The starting design is a nanobody modelled against a bacterial glycine cleavage system H protein.

Target sequence: MIKKGLLYAKSHEWLNVDGKTATVGISDHAQDNLGDVVFIELPQVGQTIKKGESFGAVESVKAASDMYLPISGKILEVNSALENTPELLNSDPYGSWIVKLEILDEKELDSLLKDSEYKEED

Starting nanobody: QVQLQESGGGSVQAGGSLKLSCAASGRIDSKYSIGWFRQAPGQDREFVATIKGNGRTNYADSVKGRFTISRDNAKNTGYLQMNSLKPEDTAVYYCAAAEGSMRRLPQHLDYWGQGTQVTVSS

Predicted complex (target, then binder):
């Protein structure tokens, strides 16, 4: 399932822009490839991470994957509920935001895929 | 191929300390995470600690505050300082490595050492 109104990275992270901030998560395709998630590594609030750099990782019994930041940002919030209930990424990938960031370079948004361009393929 | 060799195991009294070393061949650099796992007789191999190339760490709850993982990228070596040892810490300790972020499940580690015995007597 591809949720409309989001921007996507080829590595299957989604971005939801809200003014000068954005939330980031993983797509339905990403959670399906992973299988049942058992662990998530979250970044630290206040950390600055560049576009394409790892901001954390998701681990399941089946697979493990780094998560890459779709745009450069300063981490404003992490979704700490995912530390206790990482399976929310499986059941509600588009409702289970992982980080909220301050957008550092709005020009980087131009490199992301619109929902119509994003493909659920690897 | 990457090869890992543990050293520093041995026998100590409860409350004592040991420092384990994990020497890697010249193929482990800062893009690799180094982990320590342990296995007691009749038990599954369990996560102890991990450290990323950038120095970020994660610990199993059972060892937090007592164990400290570190790495020296110039020497291509990881370390596990084990303080306030308990009989429950008795196990074979394995060094492991994987490219990228933290891995807490043994099946996601790419390289393994042969293990070093740690025995803690009461």
């Amino acid at each position: 399932m591809i949720k409309k109104g989001l921007l996507y990275a080829k590595s299957h992270e989604w971005l939801n822009v809200d003014g000068k901030t954005a939330t980031v998560g993983i797509s339905d395709h990403a959670q399906d490839n992973l299988g049942d998630v058992v662990f998530i590594e979250l970044p630290q609030v206040g950390q600055t991470i560049k576009k394409g750099e790892s901001f954390g990782a998701v681990e399941s019994v089946k697979a493990a994957s780094d998560m890459y930041l779709p745009i450069s940002g300063k981490i404003l919030e992490v979704n700490s509920a995912l530390e206790n209930t990482p399976e929310l990424l499986n059941s509600d990938p588009y409702g289970s935001w992982i980080v909220k960031l301050e957008i550092l370079d709005e020009k980087e948004l131009d490199s992301l895929l619109k929902d119509s361009e994003y493909k659920e393929e690897d | 191929q990457v090869q890992l060799q543990e050293s520093g195991g041995g026998s100590v009294q409860a409350g004592g300390s040991l420092k384990l070393s994990c020497a890697a061949s010249g193929r482990i650099d800062s893009k690799y995470s180094i982990g320590w796992f342990r296995q007691a007789p009749g038990q599954d191999r369990e996560f102890v600690a991990t450290i990323k190339g950038n120095g970020r760490t994660n610990y199993a709850d059972s060892v937090k505050g007592r164990f400290t993982i570190s790495r020296d990228n110039a020497k291509n070596t990881g370390y596990l300082q084990m303080n306030s040892l308990k009989p429950e810490d008795t196990a074979v300790y394995y060094c492991a490595a994987a490219e990228g972020s933290m891995r807490r499940l043994p099946q996601h580690l790419d390289y393994w050492g042969q293990g070093t015995q740690v025995t803690v007597s009461s």

Residues are numbered sequentially along each chain, without an antibody numbering scheme. The nanobody sits mainly on strands of the target. Its CDR2 loop meets the target's Phe39 and Glu41, while CDR3 reaches those residues, the stretch from Glu59 to Ala64, and Asp66. All structures and binding effects here are computed predictions, with no experimental measurement behind them. Every swap is in the nanobody, and each candidate is made from and compared with the best design so far.

## Candidate 1: positions 105 and 107

Q: Leu105 packs against the target's Glu59 and hydrogen-bonds to it through the backbone, while Gln107 bonds to the backbone of Val61. What follows from swapping Leu105 to Arg and Gln107 to Phe?

A: The pair is predicted to be damaging. No reliable pose emerges, so the new contacts are unknown. Phenylalanine cannot make glutamine's side-chain hydrogen bonds, but either swap could be responsible.

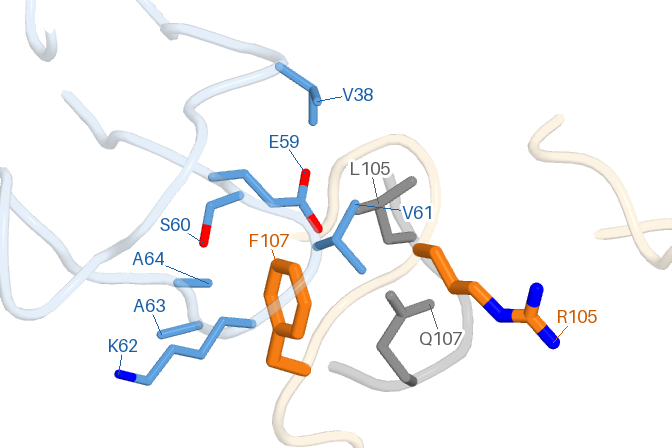
Leu105 to Arg and Gln107 to Phe, overlaid on the earlier pose near Glu59 and Val61, with old side chains gray, new ones orange and target residues blue. Only one of the repeated predictions is pictured each time, with dashes for its possible hydrogen bonds; some don't hold up in repeat predictions, and the text doesn't count them.

## Candidate 2: position 104

Q: Arg104 lies against the target's Phe39 and makes a backbone hydrogen bond to Glu59. How does Arg104 to Tyr fare?

A: This swap is predicted to be damaging, and the complex cannot be modelled with confidence. A rigid ring may be a poor substitute for a flexible, positive side chain on this acidic surface.

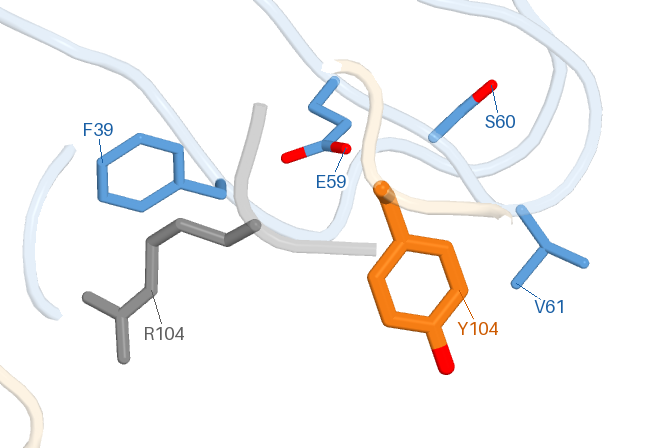
Arg104 to Tyr, overlaid on the earlier pose beside the target's Phe39 and Glu59.

## Candidate 3: positions 101 and 104

Q: Ser101 hydrogen-bonds to the target's Ser54 and Asp66, and Arg104 touches Phe39 and Glu59. What about Ser101 to Asn with Arg104 to Gly?

A: Together they are predicted to be damaging, and the pose is uncertain. Glycine leaves no side chain to cover Phe39, and asparagine needs more room than serine, though their effects cannot be separated.

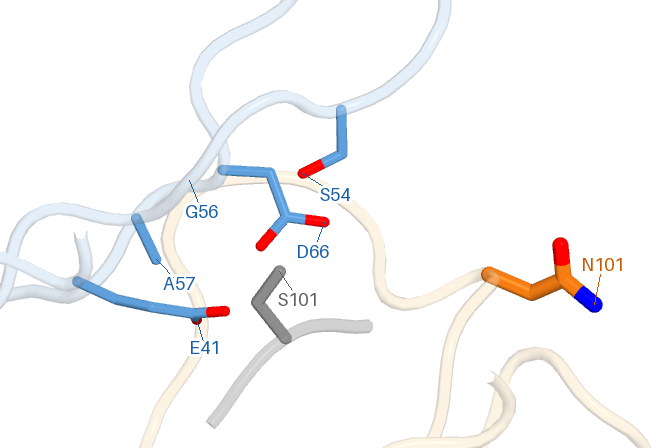
Ser101 to Asn, overlaid on the earlier pose near the target's Ser54, Ala57 and Asp66.

## Candidate 4: position 105

Q: Leu105 rests on the target's Glu59 and bonds to it through the backbone. What does Leu105 to Asn do alone?

A: The predicted effect is damaging, with no dependable pose to inspect. Asparagine is close to leucine in size but polar, which suggests that nonpolar packing matters here. The starting design remains the best design so far.

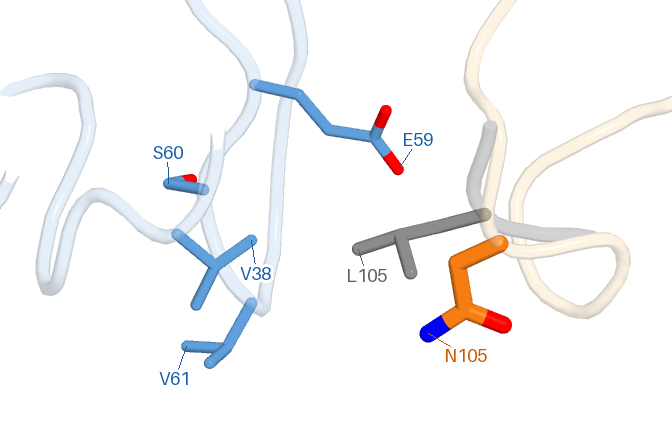
Leu105 to Asn, with the target's Val38, Glu59 and Val61.

## Candidate 5: position 109

Q: Leu109, in CDR3, has no consistent contact with the target. What comes of Leu109 to Tyr?

A: It is predicted to be strongly advantageous and is carried forward. Tyr109 makes no lasting target contact either. Elsewhere, Leu105 gains packing on the target's Val38, Ser101 loses its backbone bond to Asp66, and Arg103 loses both its packing on Ala64 and its salt bridge to Asp66. These contacts do not explain the gain; tyrosine may help support the loop's shape.

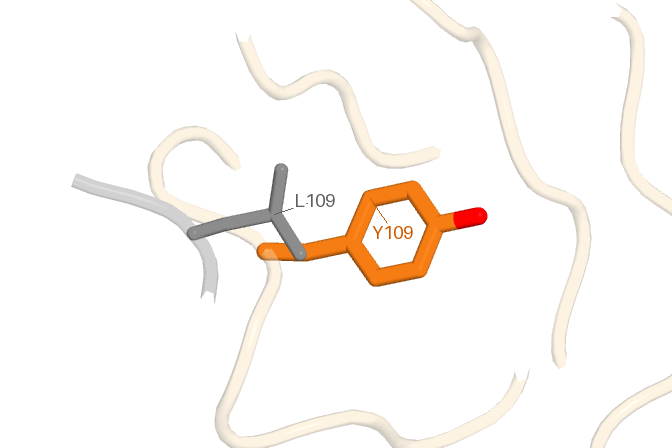
Leu109 to Tyr, with no target residue near enough to be drawn.

## Candidate 6: position 108

Q: His108 hydrogen-bonds to the target's Glu59 and packs against Glu59, Ala63 and Ala64. What is the effect of His108 to Arg?

A: The swap is predicted to be severely damaging and yields no trustworthy pose. Arginine might pair with a glutamate in principle, but its long chain probably cannot reproduce the fit of a compact polar ring against the two alanines.

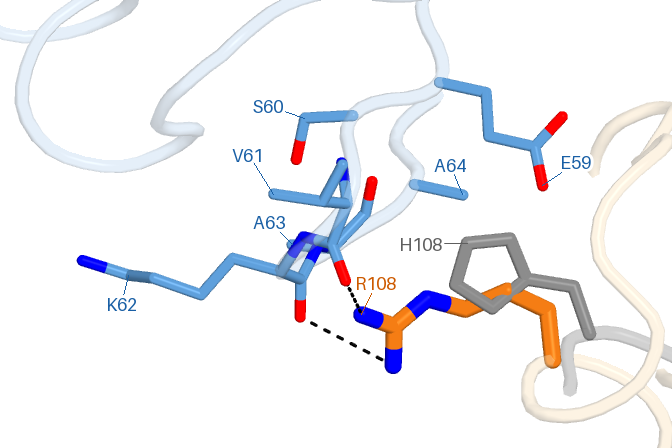
His108 to Arg, beside the target's stretch from Glu59 to Ala64.

## Candidate 7: position 104

Q: Arg104 still packs on the target's Phe39, with a backbone bond to Glu59. How does Arg104 to Lys compare?

A: Lysine is predicted to be damaging. It keeps both contacts, and Arg103 regains packing on Ala64, so the contacts offer no clear explanation. Positive charge alone seems insufficient, and arginine's flat guanidinium group may suit Phe39 better.

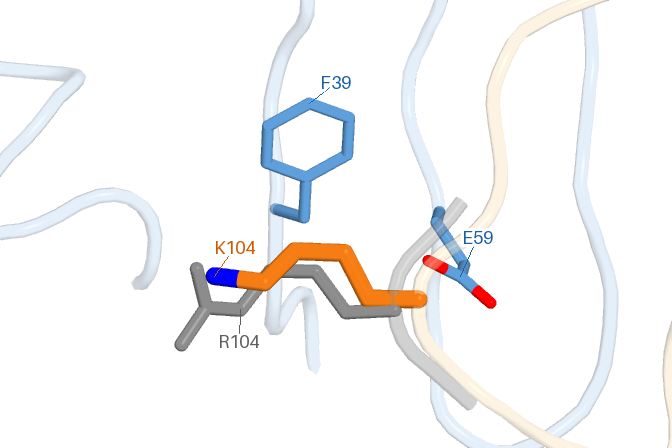
Arg104 to Lys, with the target's Phe39 and Glu59.

## Candidate 8: position 103

Q: In the best design so far, Arg103 only grazes the target's Glu59. What happens with Arg103 to Ser?

A: The change is predicted to be severely damaging, leaving the pose unresolved. So light a contact does not account for this. Arginine may contribute through attraction to the acidic surface or by shaping CDR3.

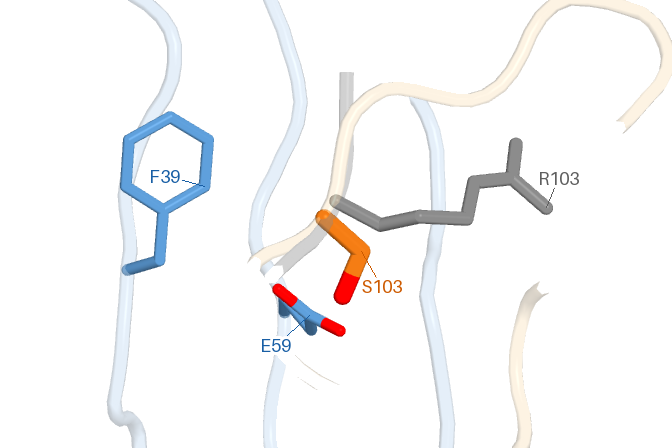
Arg103 to Ser, overlaid on the earlier pose near the target's Phe39 and Glu59.

## Candidate 9: position 101

Q: Ser101 now just brushes the target's Glu41, Ala57 and Asp66. How does Ser101 to Gly turn out?

A: Glycine is predicted to be strongly advantageous, and it joins Tyr109 in the best design so far. Gly101 restores the backbone hydrogen bond to Asp66. Removing the side chain probably lets the main chain approach more closely or turn more comfortably.

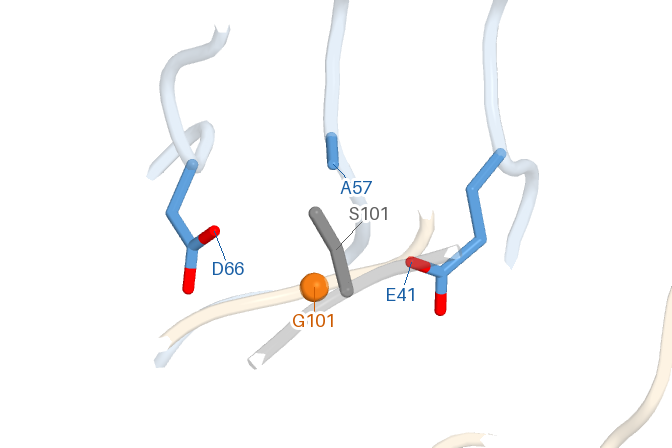
Ser101 to Gly, with the target's Glu41, Ala57 and Asp66.

## Candidate 10: positions 101 and 104

Q: Gly101 bonds through its backbone to the target's Asp66, and Arg104 contacts Phe39 and Glu59. What results from Gly101 to Ser plus Arg104 to Tyr?

A: The combination is predicted to be severely damaging, and no convincing pose is found. Both swaps may contribute, since each residue has already compared poorly in a single-swap candidate.

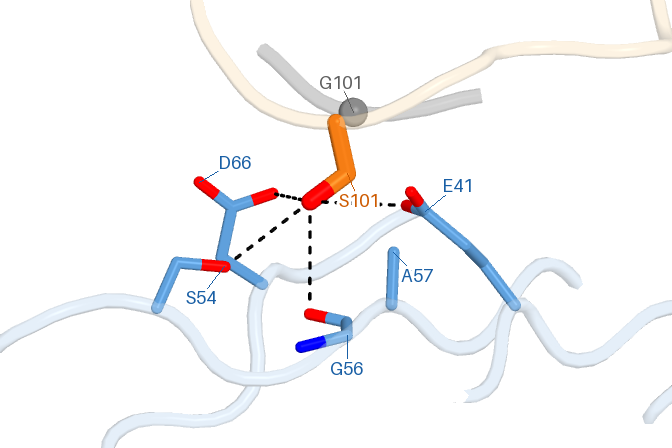
Gly101 to Ser, near the target's Glu41, Ala57 and Asp66.

## Candidate 11: positions 101 and 104

Q: With Gly101 bonded to the target's Asp66 and Arg104 touching Phe39 and Glu59, what about Gly101 to Thr and Arg104 to Ser?

A: This pair is predicted to be severely damaging. Thr101 packs on Ala57, Ala64 and Ser65 and hydrogen-bonds to Asp66, but the backbone bond is gone. Ser104 adds a bond to Glu59 and leaves Phe39. The nanobody's Lys52 gains a salt bridge to Asp66 but stops packing on Glu41, Arg56 also shifts, and Met102 loses its backbone bond to Glu41. The new contacts apparently fail to compensate, though neither swap can be singled out.

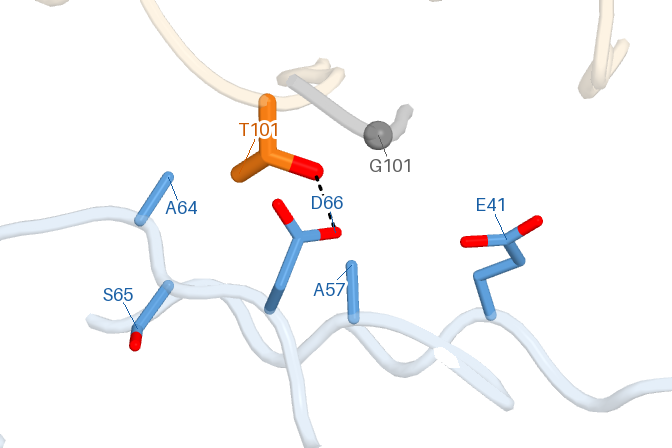
Gly101 to Thr, with the target's Ala57, Ala64, Ser65 and Asp66.

## Candidate 12: positions 52 and 102

Q: Lys52, in CDR2, packs against the target's Glu41 and forms a salt bridge with it. Met102 packs on Phe39 and Glu41, with a backbone bond to Glu41. What do Lys52 to Ser and Met102 to Leu bring?

A: They are predicted to be advantageous, and both are kept. Leu102 preserves methionine's contacts, while Ser52 hardly reaches Glu41. The nanobody's Arg56 gives up contacts with Leu42 and Gln44, but now packs on Glu41 and Pro43 and hydrogen-bonds to Gln47. Serine may make room for Arg56, or the less flexible leucine may steady the packing; the credit cannot be divided.

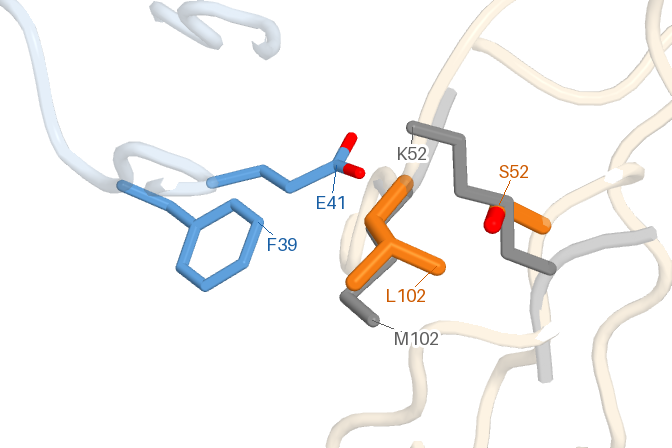
Met102 to Leu and Lys52 to Ser, with the target's Phe39 and Glu41.

## Candidate 13: position 104

Q: Arg104 retains its packing on the target's Phe39 and its backbone bond to Glu59. How does Arg104 to Phe perform?

A: The prediction is severely damaging. Phe104 keeps both contacts and also packs on Glu59, and Arg103 recovers its salt bridge to Asp66, but Leu102 loses contact with Phe39. The ring may disturb its neighbour's packing, and it also removes a positive charge.

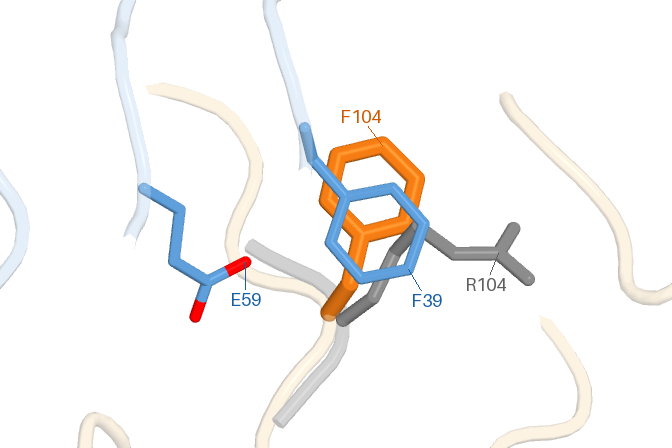
Arg104 to Phe, beside the target's Phe39 and Glu59.

## Candidate 14: positions 102 and 108

Q: Leu102 sits on the target's Phe39 and Glu41. His108 packs on Glu59, Ala63 and Ala64 and hydrogen-bonds to Glu59 and the backbones of Val61 and Ala63. What follows from Leu102 to Phe and His108 to Phe?

A: The two are predicted to be severely damaging, with no reliable placement on the target. Phenylalanine lacks histidine's hydrogen-bonding nitrogens and is bulkier than leucine, so either swap could be the cause.

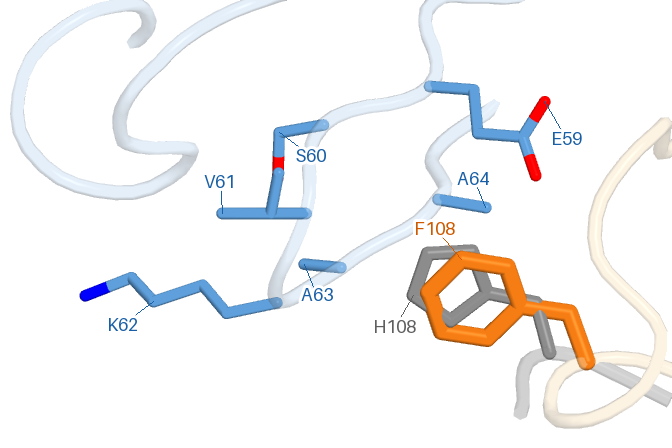
His108 to Phe, along the target's stretch from Glu59 to Ala64.

## Candidate 15: position 103

Q: Arg103 now packs against the target's Glu59 and Ala64. What does Arg103 to Leu change?

A: Leucine is predicted to be severely damaging. It touches Glu59 but not Ala64, and Leu102 comes off Phe39, although His108 gains a bond to the backbone of Ser60. Like serine, leucine is shorter than arginine and uncharged, suggesting that reach, charge or both matter.

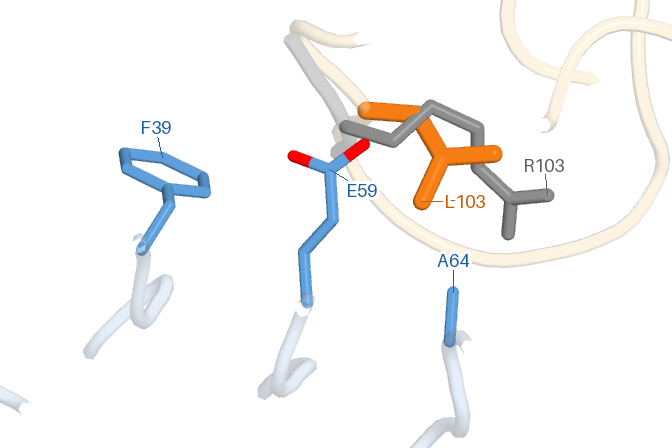
Arg103 to Leu, with the target's Phe39, Glu59 and Ala64.

## Candidate 16: position 102

Q: Leu102 packs on the target's Phe39 and Glu41 and makes a backbone bond to Glu41. How does Leu102 to Tyr fare?

A: It is predicted to be severely damaging. Tyr102 keeps all these contacts, while Ser52 gains a hydrogen bond to Glu41 and Arg56 one to the backbone of Leu42. The contacts leave the result unexplained, though an aromatic ring may fit less comfortably than an aliphatic chain.

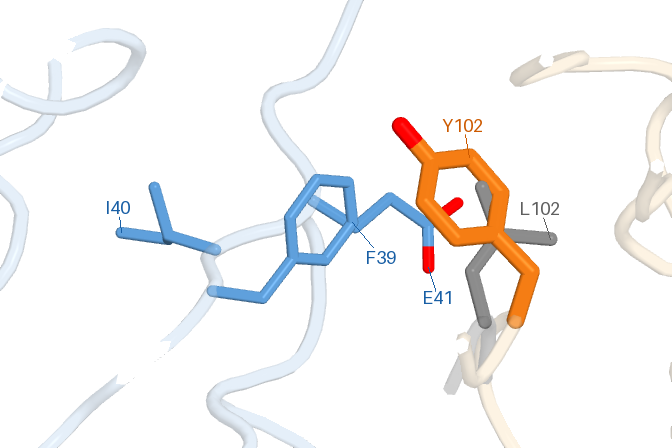
Leu102 to Tyr, with the target's Phe39, Ile40 and Glu41.

## What this target wants

The best design overall is candidate 12, which carries Lys52 to Ser, Ser101 to Gly, Met102 to Leu and Leu109 to Tyr. It has a confidently modelled interface and is predicted to be far better than the start.

Final nanobody: QVQLQESGGGSVQAGGSLKLSCAASGRIDSKYSIGWFRQAPGQDREFVATISGNGRTNYADSVKGRFTISRDNAKNTGYLQMNSLKPEDTAVYYCAAAEGGLRRLPQHYDYWGQGTQVTVSS

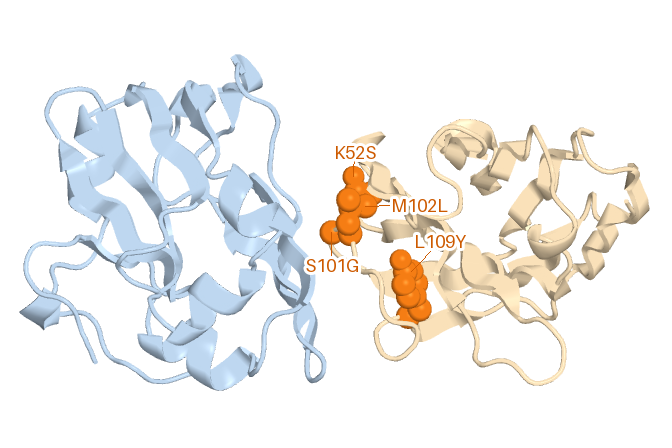
The whole final complex, with the target pale blue, the nanobody pale orange and side chains that differ from the start as orange spheres.

The predictions favor a CDR3 that bonds through its backbone to three acidic target residues: position 101 to Asp66, 102 to Glu41, and 104 and 105 to Glu59. They favor glycine at 101, an aliphatic side chain at 102 against Phe39, arginine at 103 and 104, and leucine at 105. At 108 they favor histidine, which both packs and hydrogen-bonds between Glu59 and Ala64. Tyrosine is preferred to leucine at 109, apparently for an indirect reason.

The nanobody's Gln107 bonds to the target's Val61, Asn58 rests on Phe39, and Arg56 forms a salt bridge with Glu41, though none is swapped alone. Ser52 is supported only together with Leu102.

The predictions argue against aromatic rings at 102 and 104, shorter uncharged residues at 103, a polar replacement at 105 and arginine at 108. Even lysine falls short at 104, and added contacts alone are a poor guide to predicted binding.